User: Which surface of the target does this minibinder cover? The target is Gamma-butyrobetaine hydroxylase-like N-terminal domain-containing protein, possibly just one domain of it.

Target sequence: MADADWPIEIKLSRDGRVLTLTWADGRSDALSAELLRVESPSAEVQGHSAEQKTIVAGKRDVAIRDVQEVGSYAVRLVFNDGHDTGIFTWPALRRFGREGDELFAAYEKALAERGLSRG

Starting binder, 91 residues: GLSPEERARRKRRRLALMRGFFEEVERRLPPSLRRRFRRAAERELREAEEAPEGEDDEDSLYGYRPPRLYVELFQAEGPEQEEALDRIEAQ

Advisor: It covers a surface made mostly of strands. A short binder strand pairs with the target's I8 to L12, while the binder's first helix reaches from target D66 and E69 to the loop residue W6. Every structure here is computed, and every outcome is a prediction from the modelled interface, not a measurement.

User: Each candidate is a swap in the binder, compared with the running best. What does R13→T do to the starting design?

Advisor: R13→T is predicted to stabilize the complex greatly and is carried forward. In the first helix, arginine forms salt bridges with target D66 and E69, whereas threonine hydrogen-bonds to E69. Binder Y62 also gains contact with target L12, and binder L17 loses target P7. The shorter side chain may let the binder settle differently, outweighing the lost salt bridges.

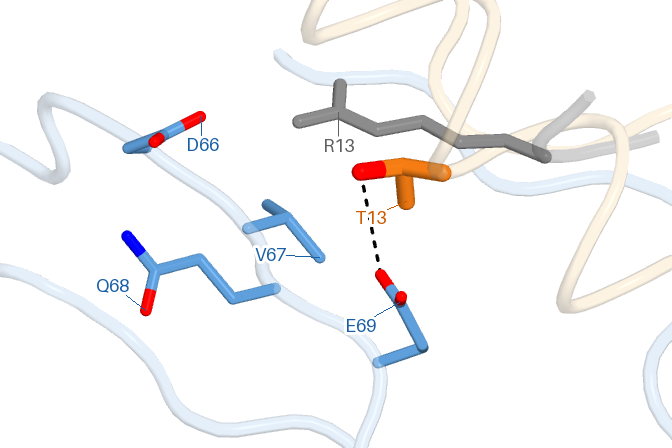
R13→T beside target D66, V67, Q68 and E69, with the old side chain gray, the new one orange and target residues blue. In every panel, a dashed line is a polar contact in that particular model; only those that persist from model to model count as bonds in the text.

User: What about P66→W, in the loop after the binder's strand?

Advisor: P66→W ranks far worse and is dropped. Proline rests against target I8. Tryptophan keeps that contact and adds hydrogen bonds to the backbone of target P7 and I8, while binder Y62 gains one to the backbone of target V67. These gains don't explain the result, though the bulky ring may be hard to accommodate.

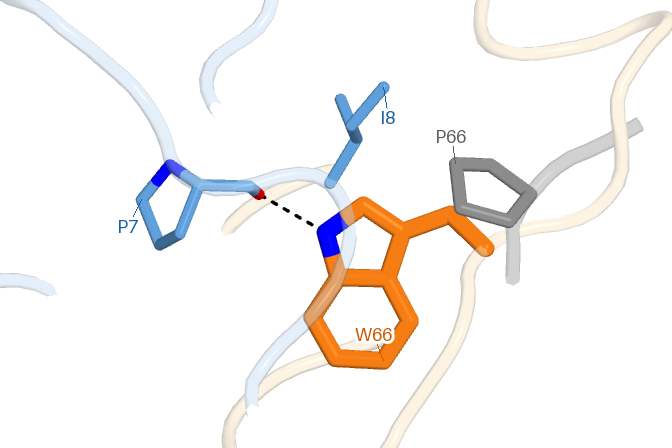
P66→W with target P7 and I8.

User: How does E58→D fare?

Advisor: E58→D is predicted to be harmless, leaving the running best unchanged. In the loop before the strand, glutamate only grazes target R14, while aspartate lies against it. Both are acidic, and the difference in length seems to matter little.

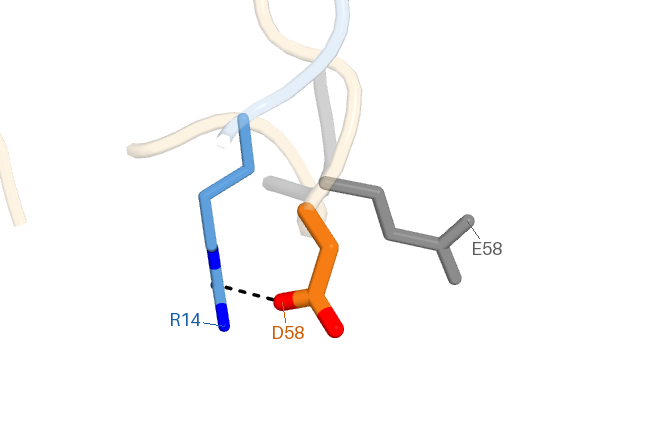
E58→D with target R14.

User: And Y64→I, in the strand itself?

Advisor: Y64→I ranks about the same and is not kept. In this comparison, tyrosine makes only glancing contact with target P7, I8 and E9, and isoleucine just brushes I8. Branched side chains like isoleucine suit strands, which may offset losing the ring.

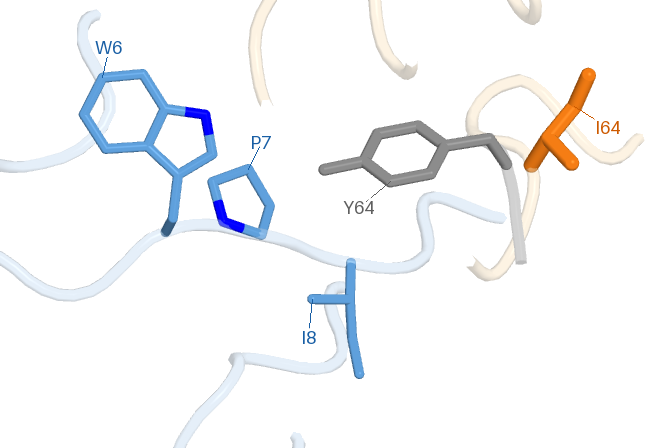
Y64→I with target W6, P7 and I8.

User: What happens with F21→N?

Advisor: F21→N is predicted to be very harmful, so phenylalanine stays. From the first helix, its ring presses against target W6 and I8. The asparagine candidate cannot be placed reliably, so its contacts are unknown. A small polar amide is probably a poor substitute on this hydrophobic patch.

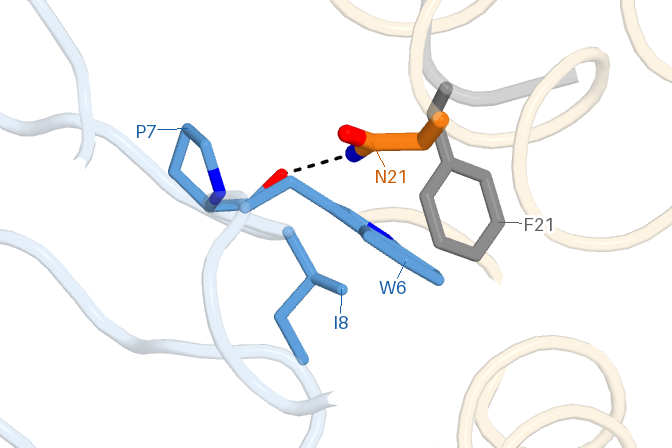
F21→N with target W6, P7 and I8.

User: How does P66→A compare?

Advisor: P66→A is computed to be favorable and joins R13→T in the running best. Alanine keeps the packing against target I8 and adds a backbone hydrogen bond with it, while binder T13 gains contact with target Q68. Unlike proline, alanine has a backbone NH to donate. Tryptophan makes that bond too, so the benefit likely depends on extending the strand pairing without adding bulk.

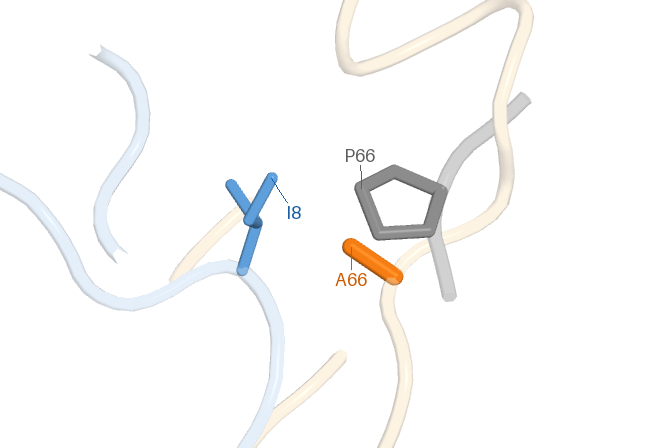
P66→A with target I8.

User: What does Y64→F do?

Advisor: Y64→F ranks worse and is set aside. The strand pairing in the running best is shifted from the start, with binder Y64 bonded to the backbone of target I10 and touching E9 and I10. Phenylalanine retains these and adds target I8, and binder L17 gains target I10. However, binder T13 loses target Q68, and binder E58 loses a backbone hydrogen bond to target R14. Isoleucine also lacks a hydroxyl and is tolerated in the earlier background, so that loss alone is a doubtful explanation.

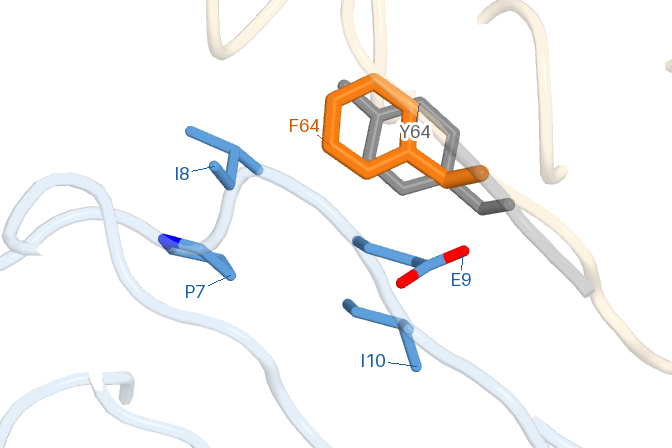
Y64→F with target P7, I8, E9 and I10.

User: And E24→W, in the first helix?

Advisor: E24→W is predicted to destabilize the complex, so glutamate remains. Either side chain lies against target W6. With tryptophan, binder L61 gains target R65, but binder F74 loses target W6 and binder R28 loses its hydrogen bond to the backbone of target A4. The large ring may displace neighbors that already serve this patch.

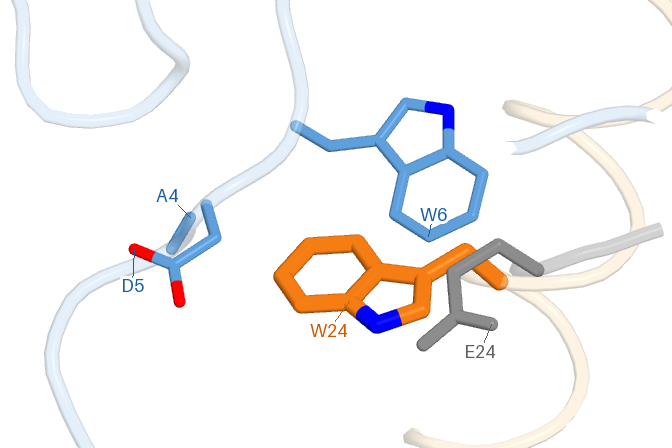
E24→W with target A4, D5 and W6.

User: Where does D57→V land?

Advisor: D57→V is computed to be neutral and is not adopted. This loop aspartate has a backbone hydrogen bond to target R14, whereas valine makes no lasting contact. Binder E58 loses its backbone bond to R14 as well, suggesting that these loop bonds contribute little.

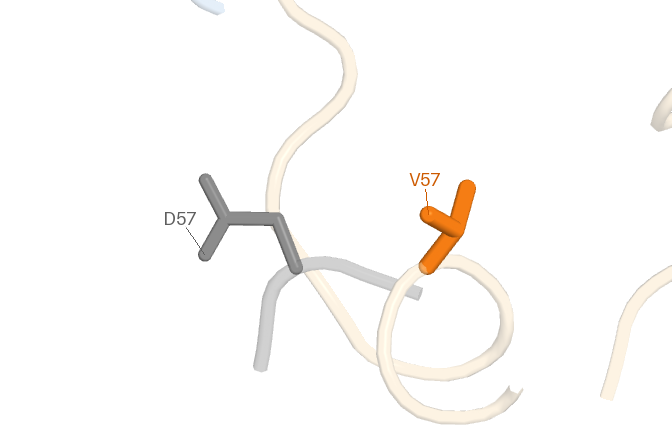
D57→V, with the old binder laid onto the new pose and no target residue close enough to draw.

User: What about F74→Y, in the third helix?

Advisor: F74→Y ranks level with the running best, which stays as it is. Both rings sit against target W6 and A24, although the bond from binder R28 to the backbone of target A4 disappears. The shared aromatic ring seems to do the work, with room for a hydroxyl.

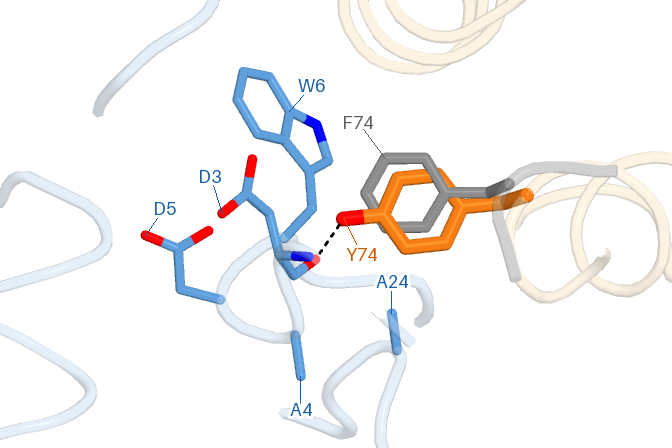
F74→Y with target D3, A4, D5, W6 and A24.

User: How does Y62→F fare?

Advisor: Y62→F is predicted to be helpful and is carried forward with R13→T/P66→A. This strand position keeps its backbone pairing with target L12 and its packing against V67, but stops packing against L12. Binder L17 gains target I10 and binder L61 gains target R65, while binder T13 loses target Q68. A ring without the polar hydroxyl may sit more comfortably in these hydrophobic surroundings.

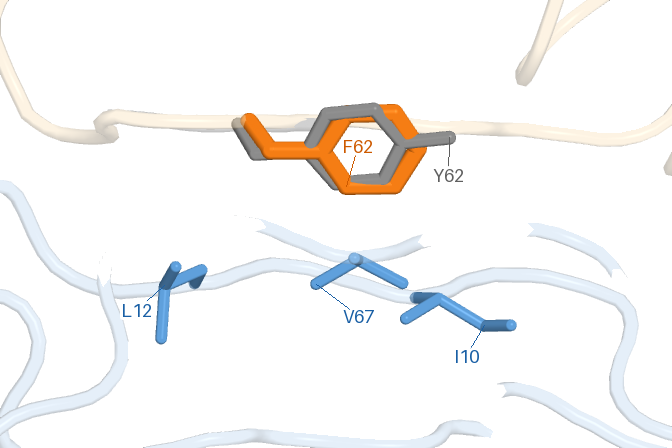
Y62→F with target I10, L12 and V67.

User: What comes of E49→A?

Advisor: E49→A ranks about the same and is not kept. Neither residue makes a persistent target contact from this spot in the second helix, which fits the lack of change.

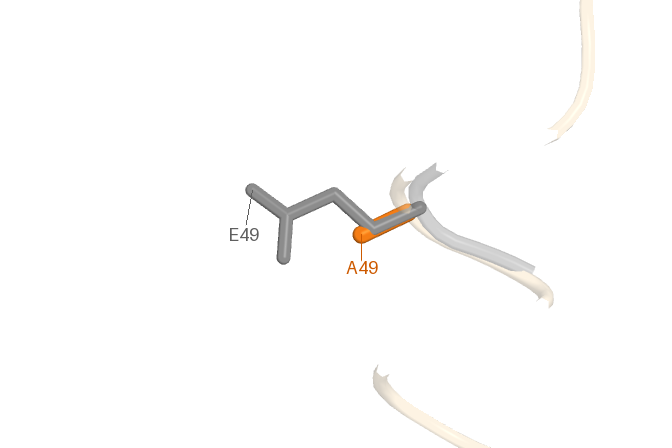
E49→A, with no target residue near enough to draw.

User: And the charge reversal R9→E?

Advisor: R9→E is predicted to be harmless, and the running best keeps arginine. In the first helix, a salt bridge with target D66 gives way to a negative charge near that same aspartate. The contacts don't explain why this costs nothing evident, though water may screen the charges.

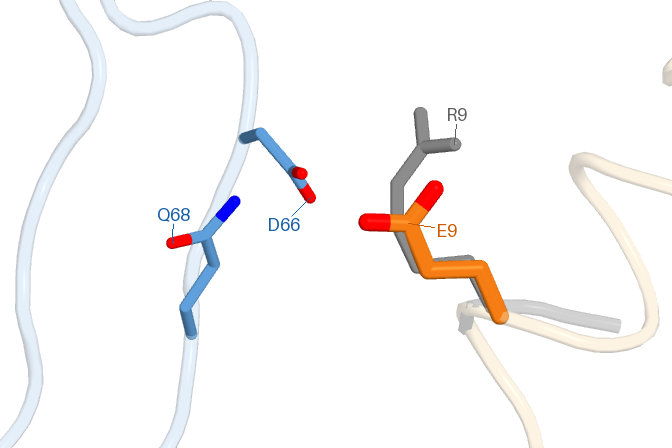
R9→E with target D66 and Q68.

User: What does F21→I do?

Advisor: F21→I is computed to be unfavorable and is dropped. Where phenylalanine packs against target W6 and I8, isoleucine only skims W6, P7 and I8, although binder T13 regains target Q68. Together with the asparagine result, this suggests that hydrophobicity alone is not enough and the patch needs the ring's reach and broad face.

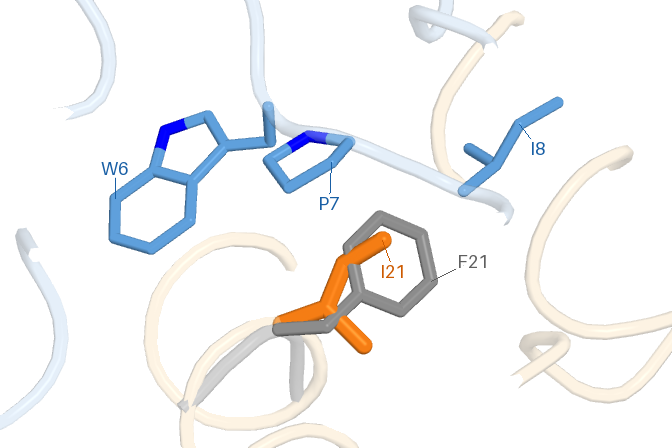
F21→I with target W6, P7 and I8.

User: How about G63→D, in the strand?

Advisor: G63→D ranks neither better nor worse, so glycine stays. Glycine has only faint contact with target I10 and K11, and aspartate puts a negative charge near target E9. Any repulsion appears weak or offset by something the contacts don't reveal.

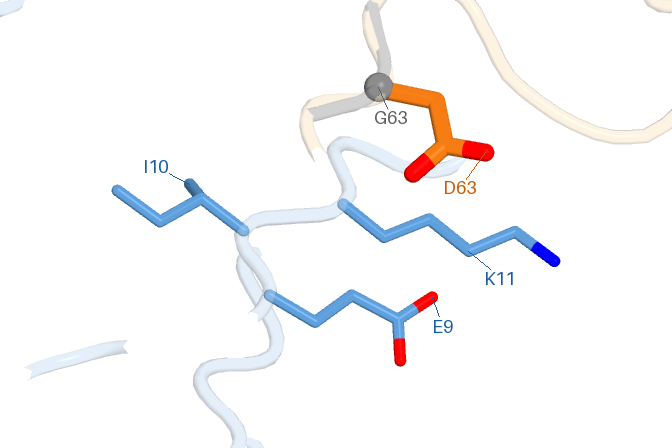
G63→D with target E9, I10 and K11.

User: What happens with L61→Q?

Advisor: L61→Q is computed to be neutral and is not adopted. Both strand residues pair with the backbone of target L12 and lie against L12 and R14. Glutamine gives up contact with target R65 but hydrogen-bonds to the backbone of target S13 and R14, plausibly an even trade.

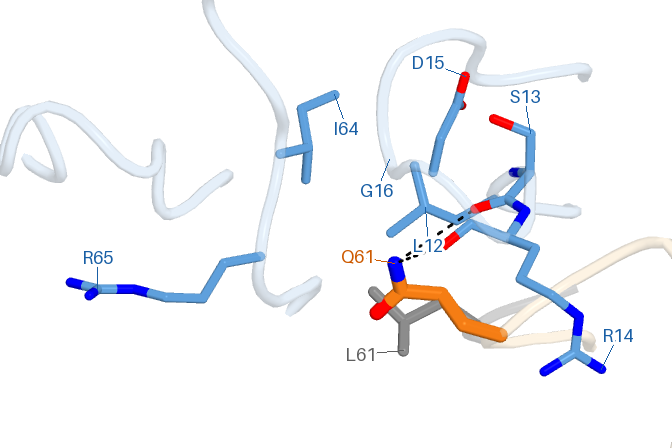
L61→Q with target residues including L12, S13, R14 and R65.

User: And E58→Y?

Advisor: E58→Y ranks about even, leaving the running best in place. Glutamate hardly reaches target R14, while tyrosine makes a backbone hydrogen bond to it. As with aspartate, the side chain at this loop position seems to make little difference.

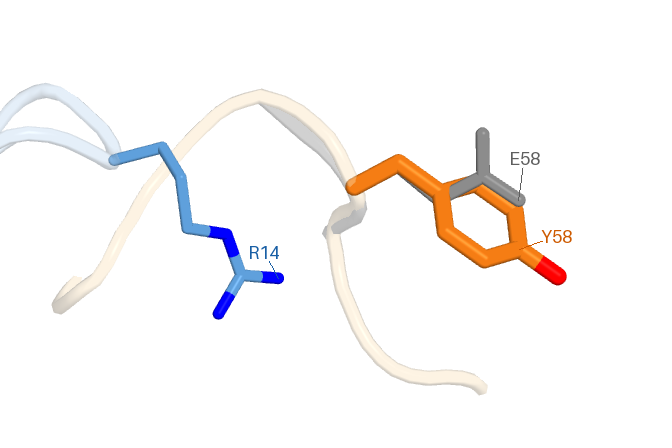
E58→Y with target R14.

User: Which design ranks best overall?

Advisor: The one carrying R13→T/Y62→F/P66→A. It ranks far better than the start, and its interface is predicted with confidence.

Its sequence: GLSPEERARRKRTRLALMRGFFEEVERRLPPSLRRRFRRAAERELREAEEAPEGEDDEDSLFGYRAPRLYVELFQAEGPEQEEALDRIEAQ

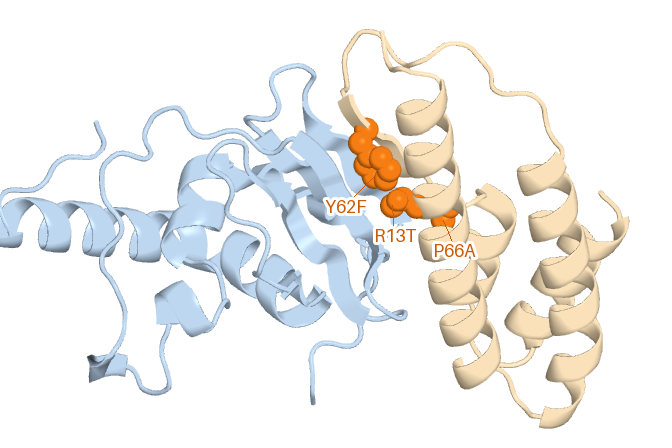
The whole final complex, with the target pale blue, the binder pale orange and the side chains of R13→T/Y62→F/P66→A as orange spheres.

User: What does this target want from a binder?

Advisor: The predictions favor a paired strand flanked by hydrophobic packing. Binder L61 and F62 bond to the backbone of target L12, binder Y64 to target I10, and binder A66 to target I8. Along this stretch of the binder, they favor phenylalanine at 62, against target V67, and a small residue with a free backbone NH at 66. Tyrosine ranks above phenylalanine at 64, while 61 accepts leucine or glutamine.

From the helices, they favor an aromatic ring at binder 21 against target W6 and I8, with phenylalanine or tyrosine at binder 74 against target W6 and A24. Threonine ranks well above arginine at binder 13. Binder L17 covers target I10, E69 and W90, though no swap tests it.

The swaps to avoid, by these predictions, are smaller or polar residues at binder 21 and tryptophan at 24 or 66. Those tried at binder 9, 49, 57, 58 and 63 change little, suggesting that close fit along the strand and around target W6 matters more than charge at those positions.